The surface this nanobody covers is mostly helical, and its chemistry changes from one side to the other. A run of acidic side chains gives way to a stretch rich in arginines, while a neighbouring helix offers a tryptophan, an asparagine and a leucine. The target is listed as preprotein translocase subunit TatC from Pseudomonadota, and the sequence may be just one domain.

Target sequence: MTGHDHHQRSERIAEEDLVEMVGRFYARVRRDALLGPVFDHGVHDWNRHLHRLVAFWSSVINGTGRYRGDPMAIHAAQAITPQMFDRWLGLWRETTMAVLDPPSAALMQERAERMADAIRRHIS

Starting nanobody: EVQLVESGGGLVQPGRSLTLSCAASGFSIRYGRMGWYRQAPGKQRELVAAIRRRETEYADSVKGRFTISRDNAKNSIYLQMNSLRPEDTALYYCAAQLYWEEEAYWGQGTQVTVSS

The two are predicted to dock like this:
């Protein structure tokens, strides 16, 4: 009577799965010839950095509310090209399929694509 | 600074039990695959047990006798060793393979000796 099928579940992807996904994804980004120089620049404490990124994705996927930053503002200061977005999404897709079950991989891919589209519109 | 500190080794009689502990610092154990390895004199280091998310892996020789576990709040992993045998005698190492690092981190090891 009071419930709706449209409500998000509080934990769509287990926190441990998000941690592995984000961690392995950024390992690939750091080694990528195109993305590495841009994304690995200046990071001295990878544990803290990854904790912040995990908090961001936990908020996006599970609605935890643990992320307080503005991802649009952060990306607006970087010289990000369309080629970089395509490469980033490719690595994301590959990593989701390697780490997550199919429904979780699809959810992570959908959310990343929506965010990339929003960022592209913001900086163009 | 990443550090792994093992404890809990010792001399025990066959059939008895020990619990090994590994306290991690400088990183969260949530961010990697954690494991126990052992090396007996004259042998190569071998995997004993590993834990990644809720997935565990065991060497065939220890299945049913050893249990790996973790406590994220204490940033520690454990190895419960039951029904110990003389062939379990070895130096036991804690290891961490962080998701963003290619090389593993290793502790200095804790000796387990199973003898009458």
């Amino acid at each position: 009577m009071t419930g709706h099928d449209h409500h998000q579940r509080s934990e769509r992807i287990a926190e441990e799965d998000l941690v592995e996904m984000v961690g392995r994804f950024y390992a690939r980004v750091r080694r990528d010839a195109l993305l590495g120089p841009v994304f690995d620049h200046g990071v001295h404490d990878w544990n803290r950095h990854l904790h912040r990124l995990v908090a961001f994705w936990s908020s996006v996927i599970n609605g935890t509310g643990r992320y307080r930053g503005d991802p649009m503002a952060i990306h607006a200061a970087q010289a990000i090209t369309p080629q970089m977005f395509d490469r980033w999404l490719g690595l994301w897709r590959e990593t989701t399929m390697a780490v997550l079950d199919p429904p979780s991989a699809a959810l992570m891919q959908e959310r990343a694509e929506r965010m990339a589209d929003a960022i592209r519109r913001h900086i163009s | 600074e990443v550090q792994l500190v093992e404890s809990g080794g010792g001399l025990v009689q066959p059939g008895r039990s020990l619990t090994l502990s590994c306290a991690a610092s400088g990183f969260s154990i949530r961010y990697g695959r954690m494991g126990w390895y052992r090396q007996a004199p004259g042998k190569q280091r071998e995997l004993v047990a590993a834990i990644r998310r809720r997935e565990t892996e065991y060497a065939d020789s220890v299945k049913g006798r050893f249990t790996i576990s973790r406590d994220n709040a204490k940033n520690s992993i454990y190895l419960q060793m039951n029904s110990l045998r003389p062939e379990d005698t070895a130096l036991y190492y804690c290891a961490a393979q962080l998701y963003w690092e290619e090389e593993a981190y290793w502790g200095q090891g804790t000796q387990v000796t199973v003898s009458s």

Every structure and binding outcome here is computed, and nothing has been measured. Residues are numbered sequentially along each chain, without an antibody numbering scheme. Each trial mutates the parent sequence, meaning the best design so far, in one or more of the binder's loops: CDR1, CDR2 and CDR3.

## Trial 1: Two aromatics

Would Y31S with W100Y make a stronger or a weaker candidate for binding?

Prediction: Stronger, it seems. In CDR1, serine gives up tyrosine's packing against target V19, N47 and H51 but keeps the hydrogen bond to H51. In CDR3, Y100 still covers target W46, N47 and L50, trades A27 for G23, and adds a hydrogen bond to N47 and a backbone one to target R30. Either mutation could be responsible, and both carry forward.

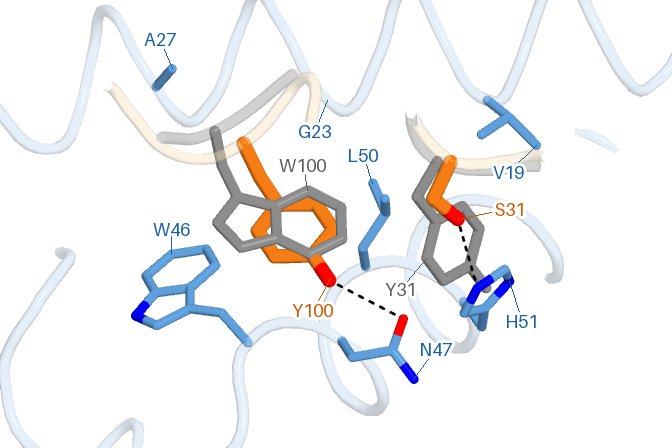
Y31S and W100Y, with old side chains gray, new ones orange, and target residues including V19, W46, N47 and H51 blue. Only one of the repeated predictions is pictured each time, with dashes for its possible hydrogen bonds; the description keeps to bonds found in a majority of the models.

## Trial 2: A glycine in CDR1

Does G26D hurt or help binding?

Prediction: It hurts. Binder G26 only grazes target N47, and the variant cannot be placed reliably. The loop may need glycine's backbone freedom.

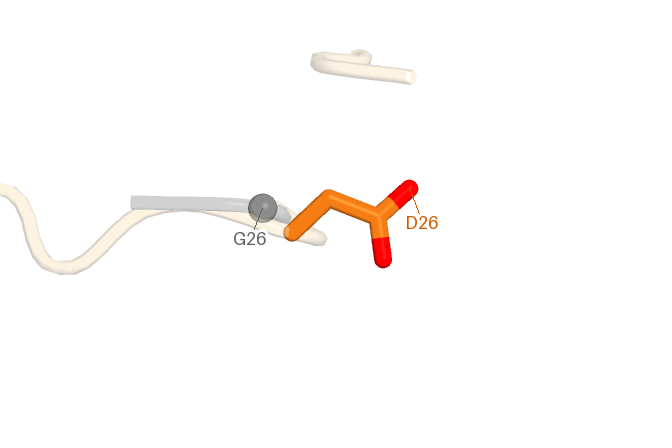
G26D laid onto the parent's pose, with no target residue close enough to draw.

## Trial 3: Leucine and phenylalanine

Where does G26L with Y100F stand relative to the parent sequence?

Prediction: Far behind. Phenylalanine lacks the hydroxyl of binder Y100, which hydrogen bonds to target N47, and leucine adds bulk in CDR1. With no dependable pose, the contacts cannot say which matters.

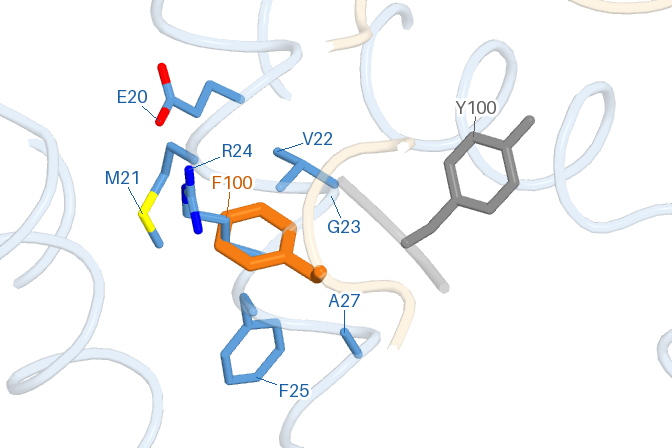
Y100F laid onto the parent's pose, near target E20, G23, R24 and A27.

## Trial 4: Basic side chains

Would G26R with R52K be a gain or a loss for binding?

Prediction: A loss. In CDR2, R52 forms a salt bridge with target E20. Lysine keeps the charge with a shorter reach, but the variant's pose is uncertain, and losing the glycine could alone explain the result.

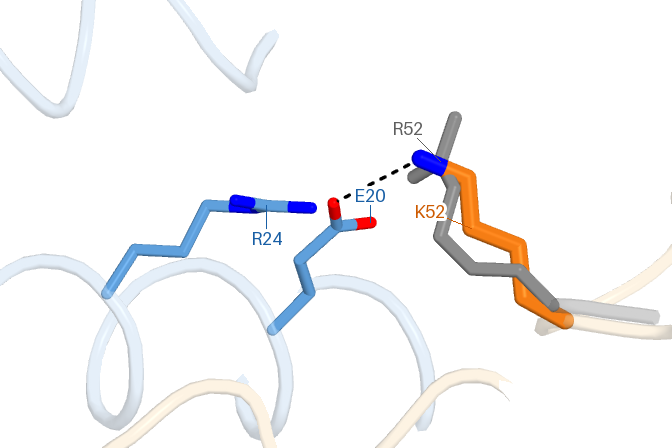
R52K beside target E20 and R24.

## Trial 5: Across CDR1 and CDR2

Would F27L, S28K and R53W together make a stronger or a weaker candidate?

Prediction: Much weaker, it seems. Binder F27 and S28 only brush the target, whereas R53 lies against target E16 and pairs with D17 and E20. Removing that charge is a plausible cause, though no reliable complex emerges to show it.

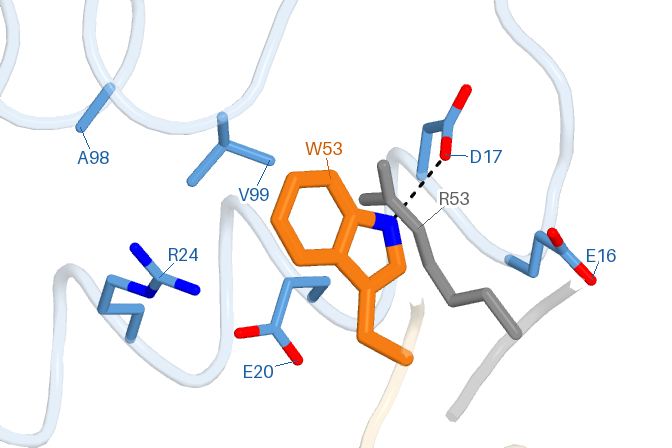
R53W among target E16, D17, E20 and V99.

## Trial 6: Two acids and a ring

Do S31E, Y100F and E102D hurt or help?

Prediction: They hurt badly. All three alter polar links: binder S31 to target H51, binder Y100 to target N47, and the salt bridge from binder E102 to target R31. The shorter aspartate might not reach, but the variant's contacts are unresolved.

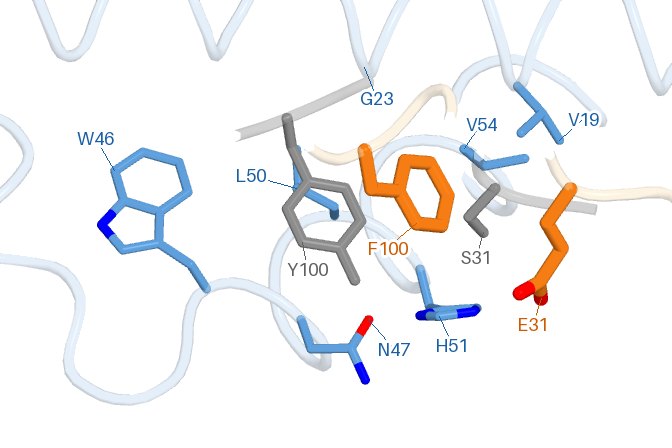
Y100F and S31E near target W46, N47, L50 and H51.

## Trial 7: An arginine in CDR1

Where does the binder mutation R30I stand against the parent sequence?

Prediction: Ahead. The arginine merely skims target E15, E16 and V19, while isoleucine settles against E16. A compact nonpolar group may suit the carbon stem of that glutamate better than a long, loosely engaged charge. R30I joins the parent sequence.

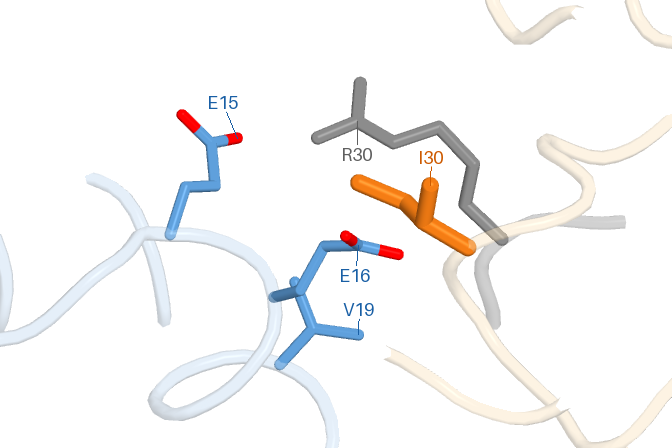
R30I beside target E15, E16 and V19.

## Trial 8: Amides in CDR3

Would Y99N with Y100Q be a gain or a loss?

Prediction: A large loss. Binder Y99 lies across target V19, E20, G23 and R24, and Y100 covers the patch around target W46. Amides probably cannot replace those broad ring surfaces, and no convincing pose is found.

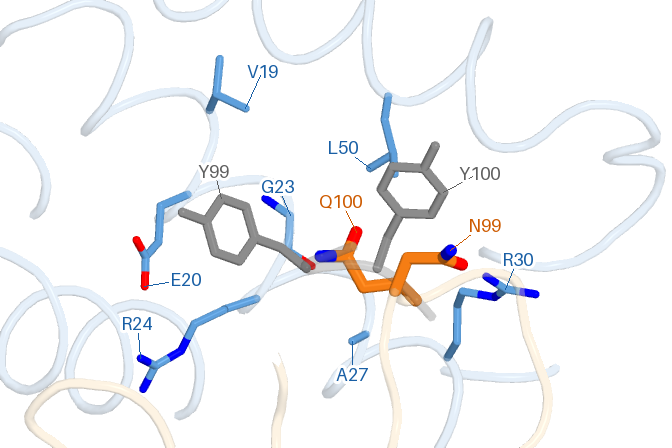
Y99N and Y100Q near target V19, G23, R24 and L50.

## Trial 9: Charge and size

Would R52E, R53H and Y100A give a stronger or a weaker candidate?

Prediction: Far weaker, it seems. Binder R52 and R53 both pair with target E20. Glutamate should repel it, histidine is mostly neutral, and alanine strips a ring from CDR3. Any of these could contribute, and the new arrangement is uncertain.

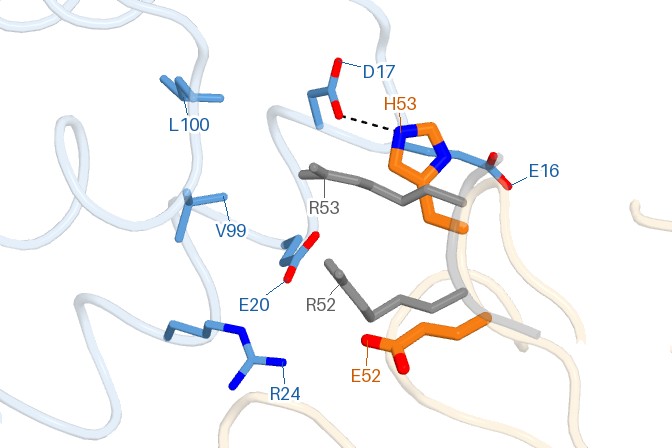
R52E and R53H facing target E16, D17, E20 and R24.

## Trial 10: The tyrosine pair

Does Y99F with Y100G hurt or help?

Prediction: It hurts greatly. Binder position 99 keeps its ring, but glycine leaves no side chain to cover target W46, N47 and L50. That looks the likelier cause, although the mutations are not separated and the pose is unreliable.

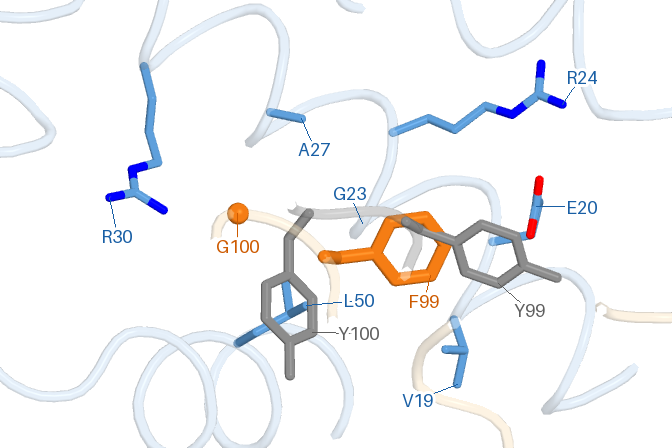
Y99F and Y100G near target V19, G23, R30 and L50.

## Trial 11: A glutamate in CDR3

Where does E101L stand relative to the parent sequence?

Prediction: About level. Binder E101 has no steady contact, while leucine reaches target W46, N47 and L50. The pose shifts, however: among other changes, binder Y99 gains target L50 but leaves E20, and binder R54 loses its salt bridge to target D17. Gains and losses appear to cancel, and the mutation is not kept.

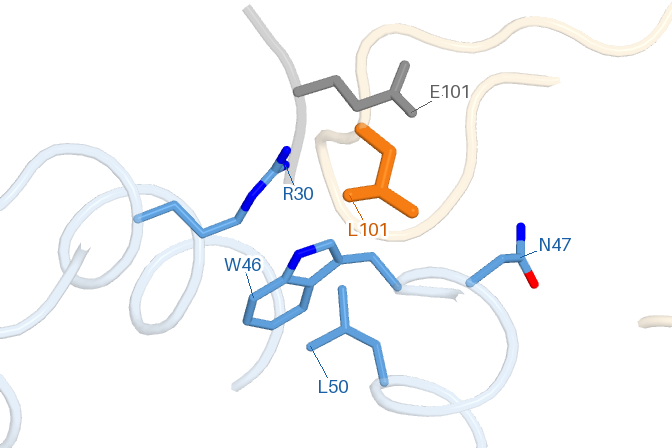
E101L beside target R30, W46, N47 and L50.

## Trial 12: One carbon fewer

Would I29V be a gain or a loss?

Prediction: A gain. Neither side chain at this CDR1 position touches the target steadily, so contacts do not explain it. Valine may subtly change how the loop sits. I29V carries forward.

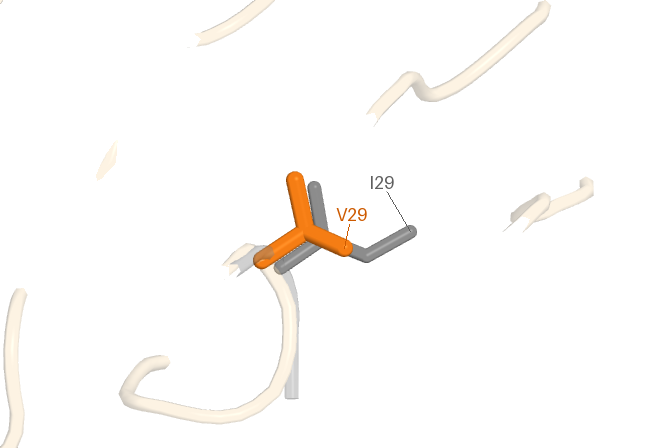
I29V, with no target residue near enough to show.

## Trial 13: Replacing two charges

Would R54Y with E101L make a stronger or a weaker candidate?

Prediction: Weaker, it seems. In CDR2, the salt bridge from R54 to target D17 becomes a glancing tyrosine contact, and binder L101 only brushes target R30 and W46. Since E101L alone is neutral in trial 11, the lost bridge is the likelier cause.

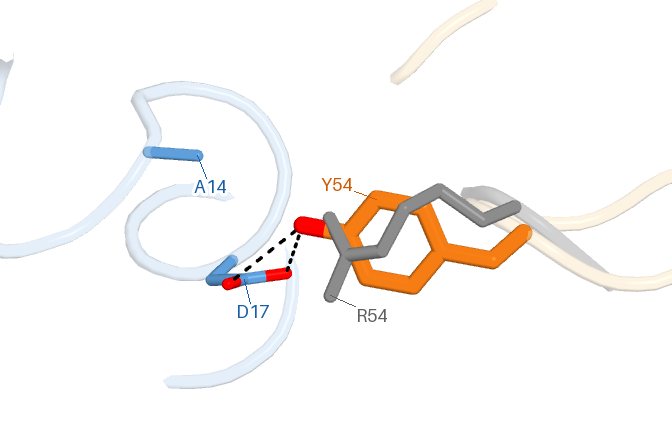
R54Y near target A14 and D17.

## Trial 14: Three nonpolar side chains

Do I30L, S31F and Y100F hurt or help?

Prediction: They hurt a great deal. Binder L30 keeps isoleucine's contacts with target E16 and V19. Binder F31 presses on target V19, L50, H51 and V54, where serine sits lightly, and F100 loses the hydrogen bond to target N47. Binder R53 also loses its salt bridge to target E20, suggesting that the added bulk disturbs the fit elsewhere.

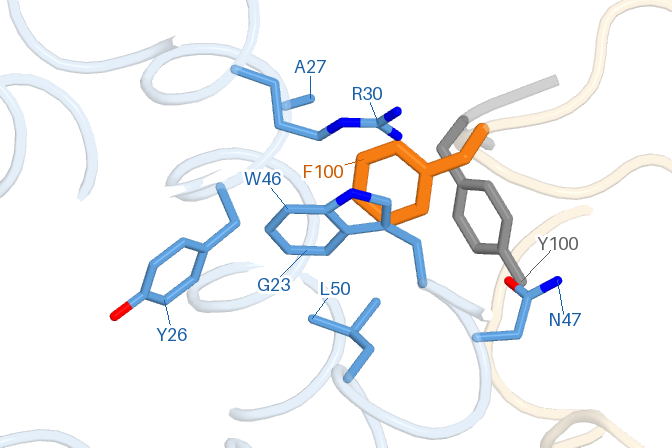
Y100F, with the old binder laid onto the new pose, near target Y26, R30, W46 and N47.

## Trial 15: Threonine and tryptophan

Where does G26T with Y99W stand against the parent sequence?

Prediction: Far behind. Binder Y99 lies over target G23, where a larger ring may not fit. But the CDR1 glycine is also replaced, and without a trustworthy pose the cause stays open.

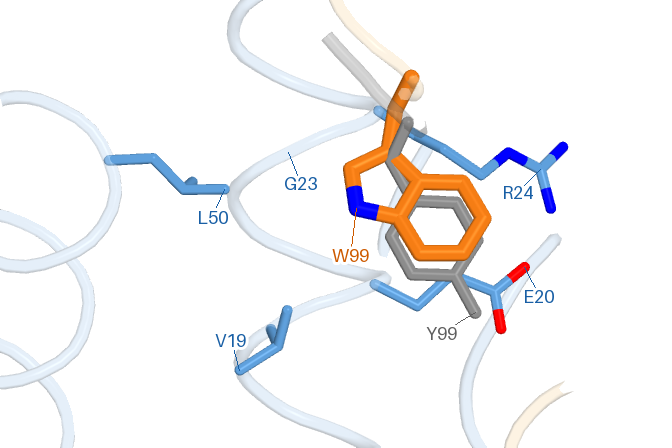
Y99W laid onto the parent's pose, near target V19, E20, G23 and R24.

## Trial 16: A serine in CDR1

Would S31I be a gain or a loss?

Prediction: A large loss. Isoleucine turns serine's light touch into packing against target L50 and H51, and CDR3 picks up contacts too. Yet binder I30 leaves target E16, binder Y99 leaves target R24, and the salt bridge from binder R53 to target E20 breaks again. Bulk here seems to lever the binder off the acidic helix.

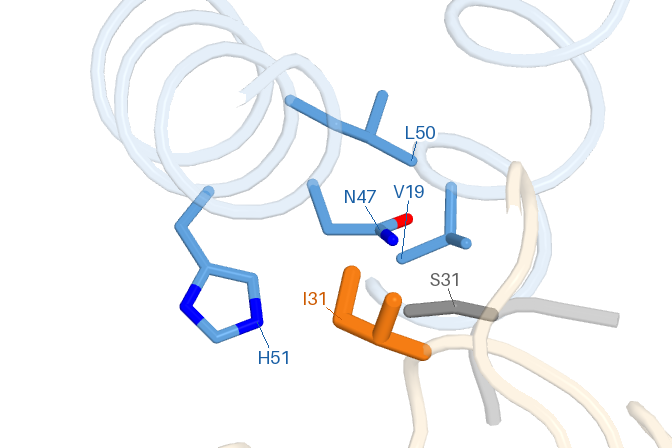
S31I among target V19, N47, L50 and H51.

## Trial 17: Along CDR3

Would Y100F, E101L and A104T make a stronger or a weaker candidate?

Prediction: Stronger, it seems. Binder F100 gives up target N47 and L50 but rests against Y26, R30 and W46, keeping the backbone hydrogen bond to R30. Binder L101, F27 and L98 now close around target W46 as well, while T104, like the alanine before it, makes no steady contact. Burying that tryptophan may be the benefit, though no single mutation can take the credit. All three are kept.

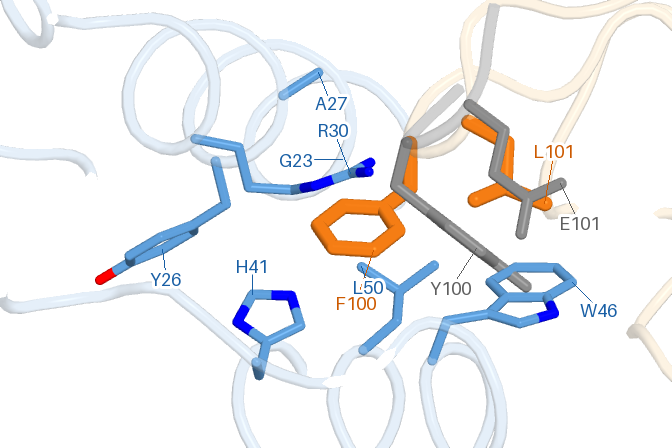
Y100F and E101L near target Y26, R30, W46 and L50.

## Trial 18: The two CDR3 rings

Does Y99L with F100R hurt or help?

Prediction: It hurts severely. The binder loses the ring over target G23 and the ring against target Y26 and W46, and arginine would bring a like charge toward target R30. These are inferences from the parent, as the variant has no settled pose.

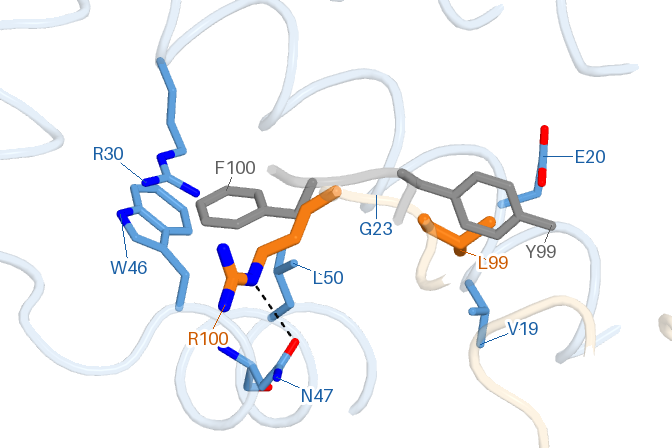
Y99L and F100R near target V19, G23, R30 and W46.

## Trial 19: Threonine and arginine

Where does S28T with Y99R stand relative to the parent sequence?

Prediction: Far behind. Binder S28 hardly meets target N47, so suspicion falls on Y99R, which replaces a well-packed ring with a positive charge near target R24. The variant cannot be positioned well enough to confirm this.

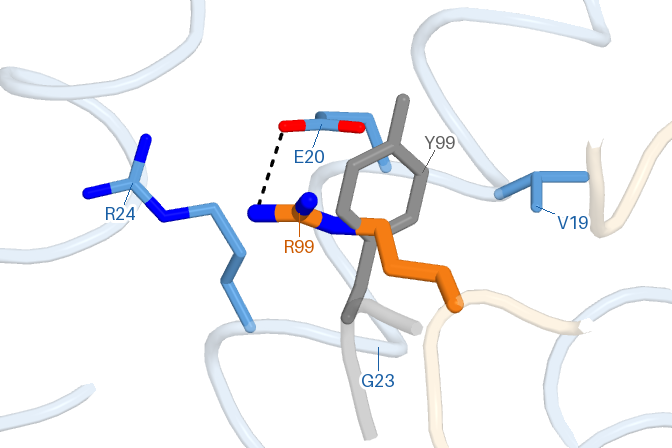
Y99R beside target V19, E20, G23 and R24.

## The resulting design

The best design comes from trial 17. Relative to the start it carries I29V, R30I, Y31S, W100F, E101L and A104T. It is predicted to be a far better binder, and its interface is modelled with confidence.

Final sequence: EVQLVESGGGLVQPGRSLTLSCAASGFSVISGRMGWYRQAPGKQRELVAAIRRRETEYADSVKGRFTISRDNAKNSIYLQMNSLRPEDTALYYCAAQLYFLEETYWGQGTQVTVSS

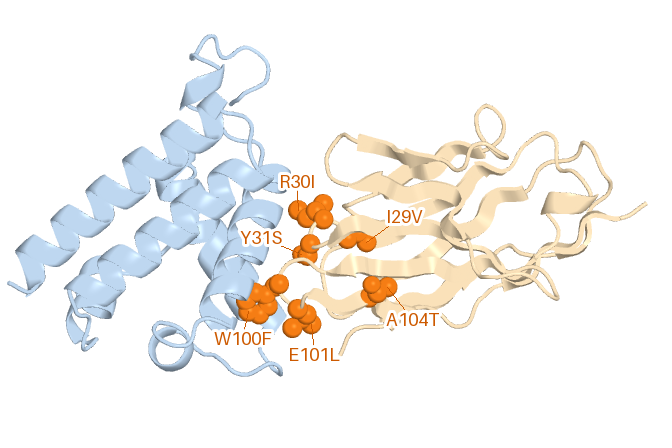
The whole final complex, with the target pale blue, the binder pale orange, and side chains that differ from the start as orange spheres.

## What this target wants

The predictions favor positive charge against the target's acidic E16, D17 and E20, supplied by binder R52, R53 and R54 in CDR2 and by R70 in the framework. Further along, binder E102 answers target R31 with the opposite charge.

They also favor two rings in CDR3: tyrosine at binder position 99, lying over target G23, and an aromatic at 100 beside target W46. Phenylalanine serves there in the company of L101 and T104, with binder F27, L98 and L101 completing a nonpolar cluster around the tryptophan. In CDR1, the preferred residues are glycine at 26, valine at 29, isoleucine at 30 against target E16 and V19, and a small serine at 31.

The predictions argue against replacing binder G26, enlarging position 31, exchanging the CDR2 arginines or removing either CDR3 ring, although the last two warnings rest on combined mutations. Above all, they disfavor extra packing that comes at the expense of the salt bridge from binder R53 to target E20.